# Mutating an antibody Fv against a deltaproteobacterial heme-binding protein

The target was a heme-binding protein from unclassified Deltaproteobacteria: MVMKLDDARKIIDAGLAKAKEIGVNISIVVVNEEAHVISLSRMDGAGFLTPDIALGKAGAAAAFKRSSAEIQTAAENRQTFFSGISILAHGRFLAGMGGLPILKDKQILGAVGVSGAKPEQDQEIAQVGINAL

The starting Fv, numbered sequentially along each chain, was: VH: DVQLQESGPSLVKPSQTLSLTCSVTGDTKKARRVSWIRKFPGNRLEYMGYVTRRGYNGYNPSLKSRISITRDTSKNQYYLDLNSVTTEDTATYYCANGLFDYWGQGTLVTVSA VL: DIVLTQSPATLSVTPGNSVSLSCRASQSVGTLLHWYQQKSHESPRLLIKYASKLESGIPSRFRGRGRGTRFRLSINSVETEDFGMYFCQQTSSMHITFGGGTKLEIK

The predicted pose of the binder on its target:
Amino acid sequence: MVMKLDDARKIIDAGLAKAKEIGVNISIVVVNEEAHVISLSRMDGAGFLTPDIALGKAGAAAAFKRSSAEIQTAAENRQTFFSGISILAHGRFLAGMGGLPILKDKQILGAVGVSGAKPEQDQEIAQVGINAL
Amino acid sequence: DVQLQESGPSLVKPSQTLSLTCSVTGDTKKARRVSWIRKFPGNRLEYMGYVTRRGYNGYNPSLKSRISITRDTSKNQYYLDLNSVTTEDTATYYCANGLFDYWGQGTLVTVSA
Amino acid sequence: DIVLTQSPATLSVTPGNSVSLSCRASQSVGTLLHWYQQKSHESPRLLIKYASKLESGIPSRFRGRGRGTRFRLSINSVETEDFGMYFCQQTSSMHITFGGGTKLEIK
Repeated sequence: MVMKLDDARKIIDAGLAKAKEIGVNISIVVVNEEAHVISLSRMDGAGFLTPDIALGKAGAAAAFKRSSAEIQTAAENRQTFFSGISILAHGRFLAGMGGLPILKDKQILGAVGVSGAKPEQDQEIAQVGINAL
Repeated sequence: DVQLQESGPSLVKPSQTLSLTCSVTGDTKKARRVSWIRKFPGNRLEYMGYVTRRGYNGYNPSLKSRISITRDTSKNQYYLDLNSVTTEDTATYYCANGLFDYWGQGTLVTVSA
Repeated sequence: DIVLTQSPATLSVTPGNSVSLSCRASQSVGTLLHWYQQKSHESPRLLIKYASKLESGIPSRFRGRGRGTRFRLSINSVETEDFGMYFCQQTSSMHITFGGGTKLEIK
């Protein structure tokens, strides 16, 4: 079972709608279980690093099958190790609020990542996106 | 606004499967993801898991061998099945939407011989 | 699991007075901490999301604050309809957990 483009676009459309409602400019990405991009959208005005940061958050969530916020606590305790993982993953691994795994029948299918707003807003946008599936 | 309502048996015997239904009415777009939560005697709340309309799901690790949460999108109904129940599964069961801002009224399920 | 510890377990107050309820997390949850009220024979009602954001329709006498591991819910000038159970909830982990609750009762 694989993450399909149509489902990825539902996540992204719902997340973009939430970002507009909040009044923030973000990037949002959906990746498959190997953290390869399925679809990415960058709002006009989102910062130039936001696509890369969103990808990193999605990659962390996909790799660990946990929210990237949950990984942040472990990363703060093992900073050198997690920085190394980000390098080895070619930047597709970054801890921090805004990344959520996509699961079905106990299998990881991919993840969503959001960057460009306050951490809590990134997290809320990601959650609204996944809830739209 | 959206309304959620739980239904199902109030009494289940040990070792059987507890099966509940959450019916969603009103603005169903606000409840595309439905979660199940239970409240034990003594007021302890436990998150059980969720399912979305397209069947994406996630379960509480302590329940994942016994729990199944499914849906019928044509009926806007979401289902909880909990296998092999014991008296420790006696609780009030709630369904809620993905943001937890809408909850059903809850249904008490007693597990007793 | 992220354990949420609420204190006190019971809080007795005369209507008109103000109270503060505590929730402590076993590890940082950032601001992914939410507050619910549950009156007798009712379902939980979301009061505050993301530590401090008041949910629509909730009276302004309710206020939340905190970040990381320490959170508080304050109720200014408690009204008779405020008595009941209060729960905190974290959504930082995919394994969502709730606190054990604080019972707010009339003194």

All structures and changes in binding were computed, and none was verified experimentally.

## The heavy-chain loops and their light-chain neighbors

Round 1 introduced heavy Y56R/L99Y and light M94H. Heavy Tyr56 had hydrogen-bonded to target Asp7 and lain against Ile102, Leu109 and Leu133, while heavy Leu99 and light Met94 touched target Val128 and Pro101, respectively. Predicted binding deteriorated sharply, leaving the starting design as the incumbent. No reliable pose emerged, perhaps because arginine brought charge into a largely hydrophobic patch.

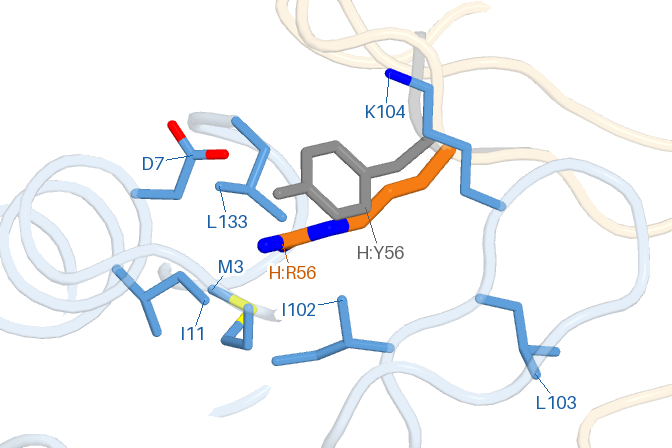
Heavy Y56R overlaid on the incumbent's pose, with the old side chain gray, the new one orange, and target residues including Asp7 and Ile102 blue. These views use one predicted model apiece and draw its polar contacts as dashes; a bond that most other predictions lack is treated as absent in the text.

Round 2 tried heavy R32G/R33L/N57D, where the old residues met target Ala132, Asn131 and the Leu103–Asp105 segment, respectively. The computed verdict on binding was steady, and the incumbent stayed. Heavy Leu33 still touched target Asn131, and heavy Asp57 kept the backbone bonds. Removing repulsion near target Lys10 may have offset adding it near Asp105.

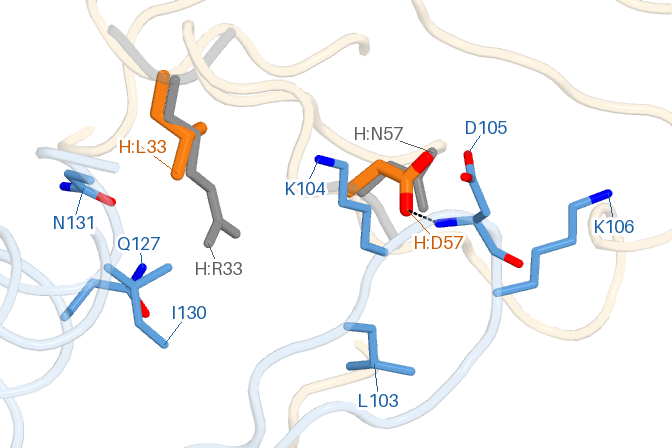
Heavy R33L/N57D with target Leu103, Asp105 and Asn131.

Round 3 combined heavy T52S/R53Q with light T31S/S93E. Both heavy residues had hydrogen-bonded to target Leu133, and the light pair to target Glu120 and Glu70. The set was a large predicted setback and was discarded. The Fv could not be placed reliably; lost threonine packing or repulsion from target Glu70 might have contributed.

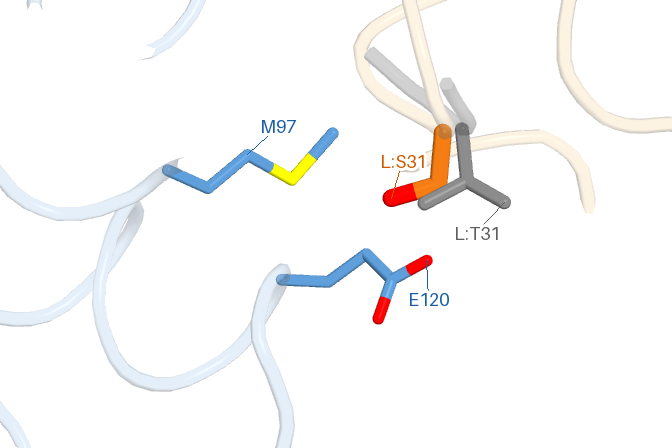
Light T31S overlaid on the incumbent's pose, with target Met97 and Glu120.

Round 4 revisited the contacts with target Ala132, Asn131 and Asp105 through heavy R32W/R33K/N57G, adding light S28R where serine grazed target Thr73. Modelled binding deteriorated, and the incumbent stood. Heavy Lys33 bonded to target Asn131 and light Arg28 paired with target Glu76, but losing the Ala132 and Asp105 contacts possibly outweighed these gains.

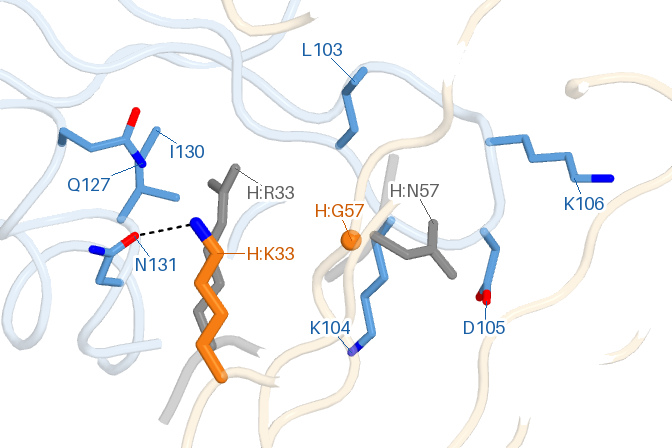
Heavy R33K/N57G with target Leu103, Asp105 and Asn131.

Round 5 made heavy Y56W/G98E and light T31K, altering the tyrosine beside target Ile102, a glycine near target Asn131 and the threonine bonded to target Glu120. The predicted verdict was much worse binding, and nothing was kept. Without a dependable pose, crowding by the larger side chains remained a conjecture.

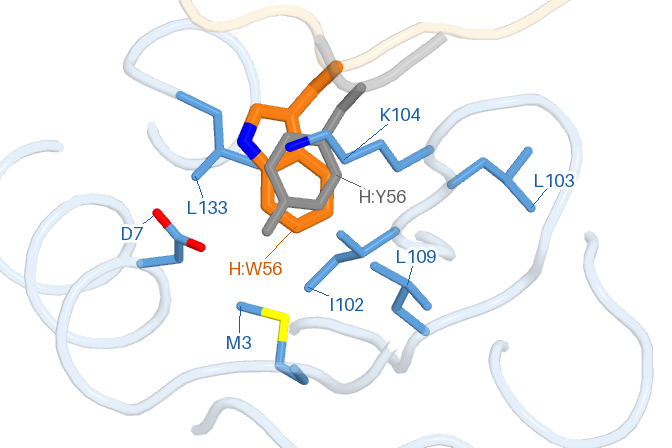
Heavy Y56W with target Asp7, Ile102, Leu109 and Leu133.

Round 6 tested heavy R54Y with light Y50N/T91Q. Heavy Arg54 had formed salt bridges with target Asp6 and Asp7, light Tyr50 touched target Glu124, and light Thr91 had no stable partner. The mutations were a major setback for computed binding and were dropped. The pose shifted, bringing heavy Tyr54 to target Val2 and Lys4. Light Asn50 made no lasting contact, and heavy Thr52 and Arg53 lost their bonds to target Leu133, which plausibly loosened the interface.

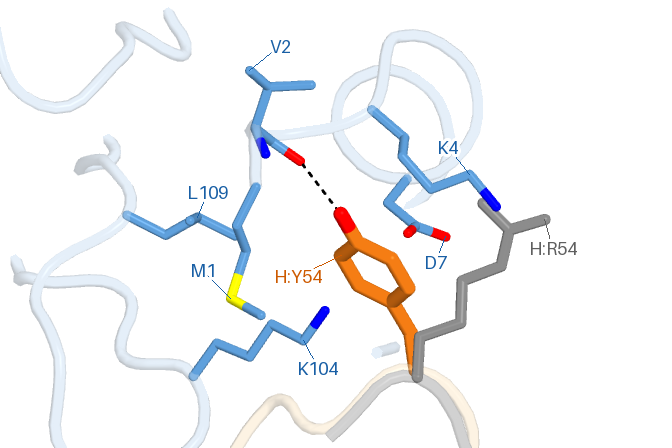
Heavy R54Y with target Val2, Lys4 and Lys104, the incumbent overlaid on the new pose.

## The target helices and the CDR-H2 contact patch

Round 7 brought heavy R32G/N57D/L99F and light S92V. The heavy residues had contacted target Ala132, Leu103, Asp105 and Val128, while the serine's backbone bonded to target Ser67. Predicted binding improved, and this variant became the incumbent. Heavy Phe99 covered target Gln127 as well as Val128, and light Val92 kept its bond while adding packing against target Ala69 and Glu70. Since heavy R32G/N57D had appeared in the neutral second round, the added nonpolar surface was the likelier cause, though no mutation was isolated.

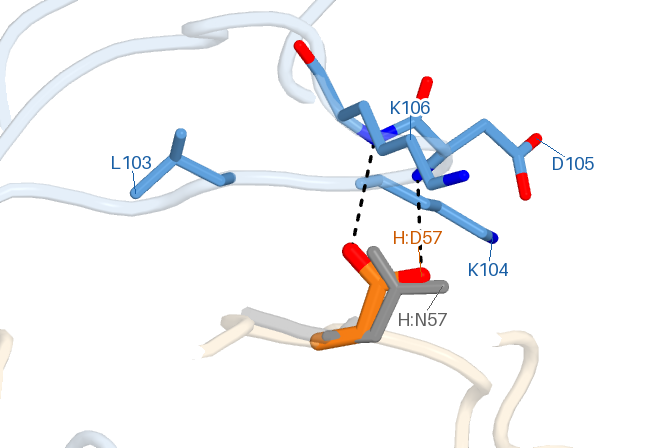
Heavy N57D with target Leu103 through Lys106.

Round 8 applied heavy R54N and light G30L/H95N. The arginine had paired with target Asp6 and Asp7, the glycine brushed target Met97, and the histidine had no consistent contact. The computed verdict was improved binding, and all three were carried forward. Heavy Asn54 lost the salt bridges but kept a backbone bond to target Leu133. Light Leu30 settled against target Ala69, Gln72, Thr73 and Met97, and light Lys49 paired with target Glu124. Filling the space beside the former glycine may have outweighed the losses.

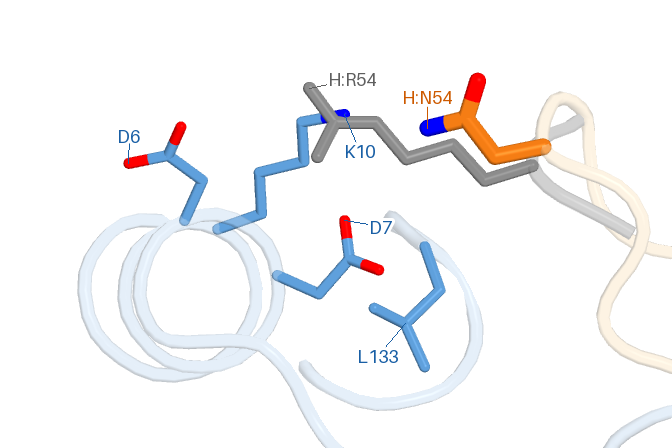
Heavy R54N with target Asp6, Asp7, Lys10 and Leu133.

Round 9 introduced heavy Y56Q and light S28H/L32S, at residues resting on the target's Ile102 patch, Thr73, and Met97 with Gln123, respectively. This was a severe predicted setback and was rejected. No credible pose formed, conceivably because polar side chains replaced two substantial packing surfaces.

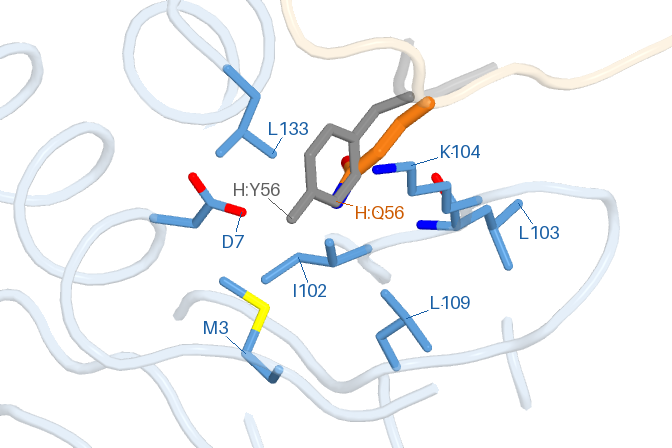
Heavy Y56Q overlaid on the incumbent's pose, with target Asp7, Ile102 and Leu109.

Round 10 joined heavy T52L/G55F/Y56R to light Y50R. The heavy residues had lain by target Leu133, Lys104 and Ile102, and light Tyr50 against target Glu120 and Glu124. Modelled binding deteriorated greatly, so the incumbent remained. No trustworthy pose showed why, although three clustered mutations could have distorted CDR-H2.

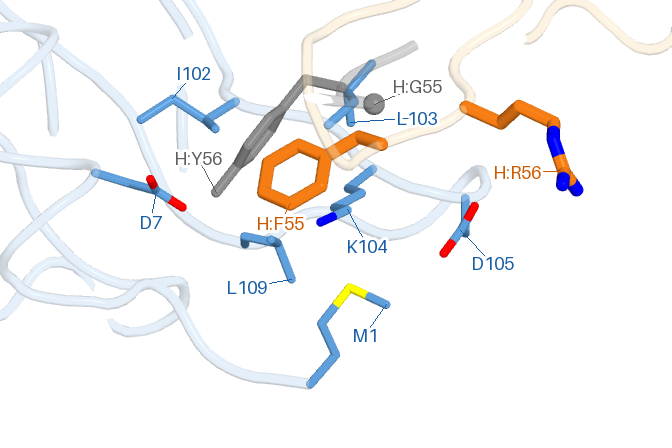
Heavy G55F/Y56R overlaid on the incumbent's pose, with target Asp7, Ile102 and Lys104.

Round 11 made heavy T52V/Y56R/D57F/Y59G, replacing hydrogen-bond partners of target Leu133, Asp7 and Asp105 and a marginal contact with Lys106. The predicted verdict was far worse binding, and the set was dropped. The pose was unresolved, but valine lacks threonine's hydroxyl and phenylalanine is nonpolar, so lost hydrogen bonds may have compounded the removal of heavy Tyr56.

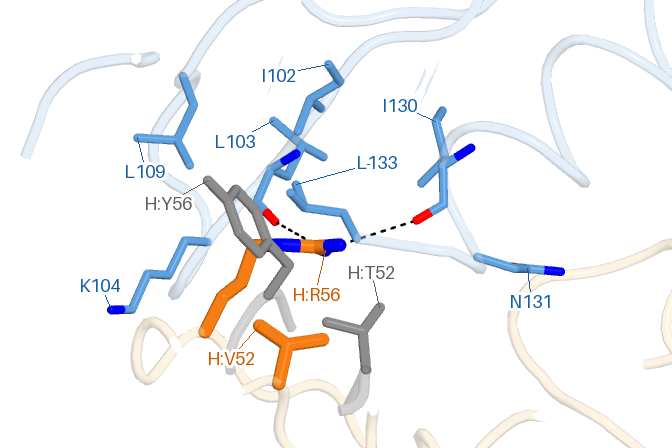
Heavy T52V/Y56R with target Ile102, Leu109 and Leu133.

## The target's C-terminus and the light-chain rim

Round 12 tried heavy G32Y and light S28A/Y50F/M94Y. The glycine had grazed target Asn131, and the light residues touched target Thr73, Glu120, Glu124 and Pro101. The combination was a setback for computed binding and was not retained. Light Ala28 and Phe50 preserved their packing, and heavy Tyr32 reached target Ala132. However, light Tyr94 traded target Pro101 for a bond to Lys106, and heavy Arg33 lost its bond to target Asn131; either might have been costly.

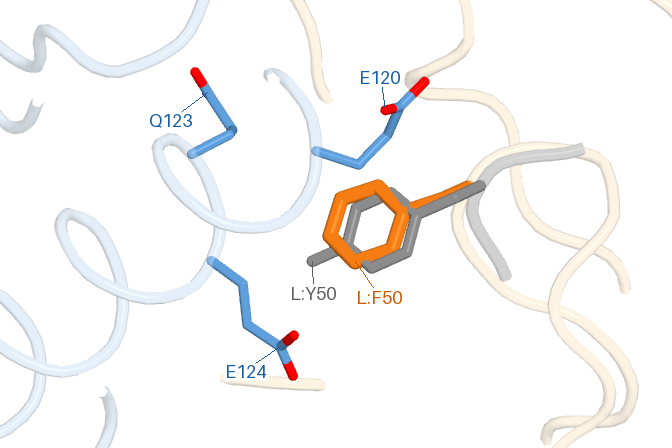
Light Y50F with target Glu120, Gln123 and Glu124.

Round 13 tested heavy T52R/G98K and light S28T, at residues adjoining target Leu133, Asn131 and Thr73, respectively. Predicted binding deteriorated steeply, and the incumbent held. The complex could not be modelled reliably, perhaps because long, charged side chains did not fit near the target's C-terminus.

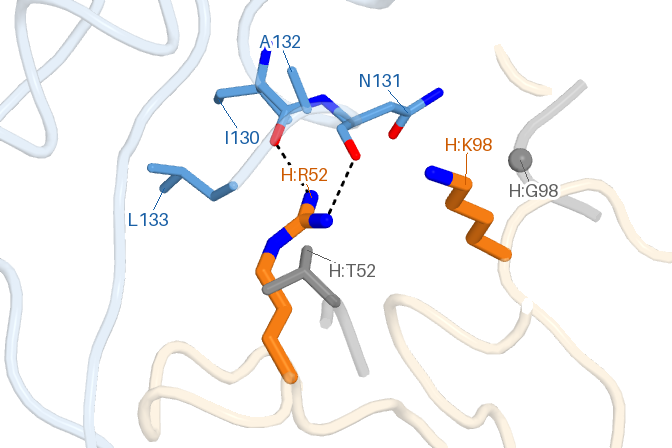
Heavy T52R/G98K with target Ile130 through Leu133.

Round 14 applied heavy R33L/N54R/G58N. The first two residues had bonded to target Asn131 and Leu133, while the glycine lacked a regular partner. The computed verdict was improved binding, making this the incumbent. Heavy Leu33 formed a backbone bond with target Asn131, heavy Arg54 regained its salt bridge to target Asp7, and heavy Asn58 met target Leu103. The gain may have been shared, since an earlier improvement had accompanied the removal of heavy Arg54.

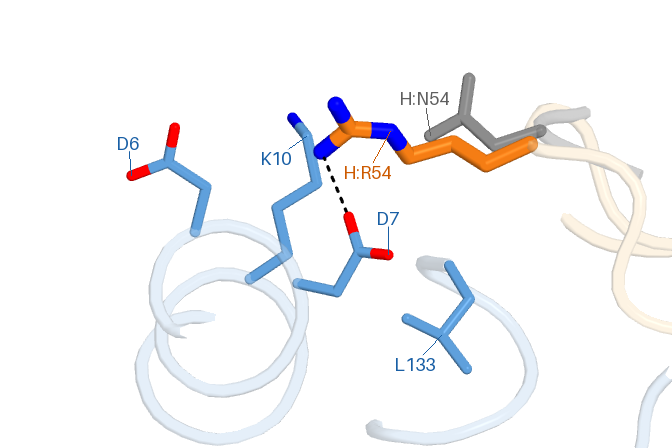
Heavy N54R with target Asp6, Asp7, Lys10 and Leu133.

Round 15 combined heavy G55S/F99N with light S28I/L30K. Heavy Gly55 had skimmed target Lys104, heavy Phe99 covered target Glu124, Gln127 and Val128, and the light pair lay around target Thr73. The mutations were a predicted setback and were discarded. Heavy Asn99 exchanged that packing for a bond to target Asn131, light Ile28 disengaged, and light Lys30 touched only target Met97 and Glu120. The new contacts probably could not replace broad coverage of the helices.

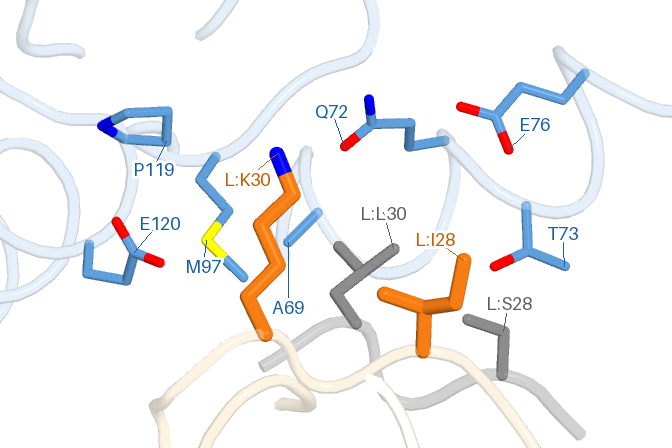
Light S28I/L30K with target Ala69, Thr73, Met97 and Glu120.

Round 16 made heavy G32P/V34I/R54Y. The glycine had brushed target Asn131, the valine had no stable contact, and the arginine paired with target Asp7. Modelled binding remained comparable, and the incumbent stayed. Heavy Pro32 rested on target Asn131, while heavy Tyr54 lost the salt bridge but kept its packing and backbone bond with target Leu133, suggesting that the charge was dispensable.

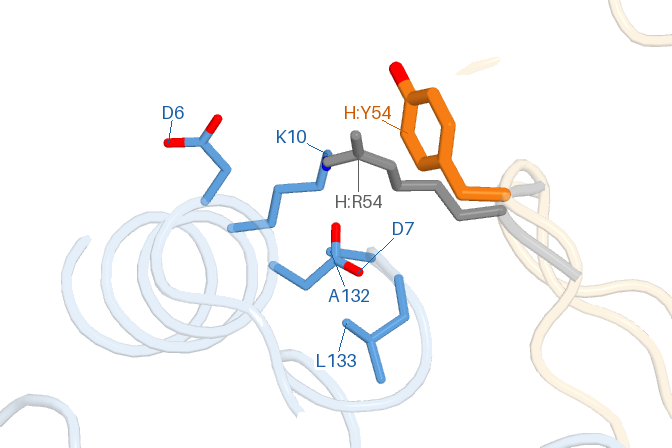
Heavy R54Y with target Asp7, Lys10 and Leu133.

## The whole interface

The best design came from round 14 and was predicted to bind far better than the start. It carried heavy R32G/R33L/N57D/G58N/L99F and light G30L/S92V/H95N: VH: DVQLQESGPSLVKPSQTLSLTCSVTGDTKKAGLVSWIRKFPGNRLEYMGYVTRRGYDNYNPSLKSRISITRDTSKNQYYLDLNSVTTEDTATYYCANGFFDYWGQGTLVTVSA VL: DIVLTQSPATLSVTPGNSVSLSCRASQSVLTLLHWYQQKSHESPRLLIKYASKLESGIPSRFRGRGRGTRFRLSINSVETEDFGMYFCQQTVSMNITFGGGTKLEIK

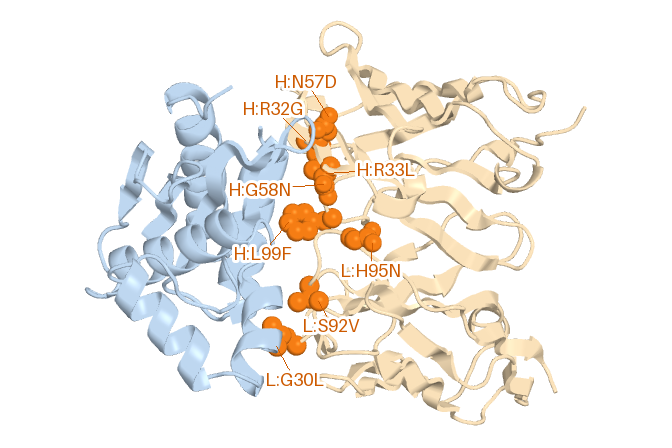
The final complex, with the target pale blue, the binder pale orange and side chains differing from the start as orange spheres.

The predictions favored a CDR-H2 that hydrogen-bonded to the target backbone at Leu103, Asp105 and Leu133. Within it, heavy Thr52 supplied a compact hydroxyl-bearing side chain, and heavy Tyr56 combined hydrophobic packing with a bond to target Asp7. Every variant replacing either fared far worse, although always alongside other mutations. Gains accompanied nonpolar coverage of the target helices by an aromatic residue at heavy 99 and aliphatic ones at light 30 and 92. Heavy 32, 33 and 54 tolerated several side chains, the last provided the target Leu133 contacts survived.

The predictions disfavored sets that placed long, charged residues at heavy Gly98, replaced light Tyr50 or Met94, or put polar residues at heavy 99 or light 30 and 32. On the whole, preserving backbone bonds and extending packing was favored more consistently than adding salt bridges.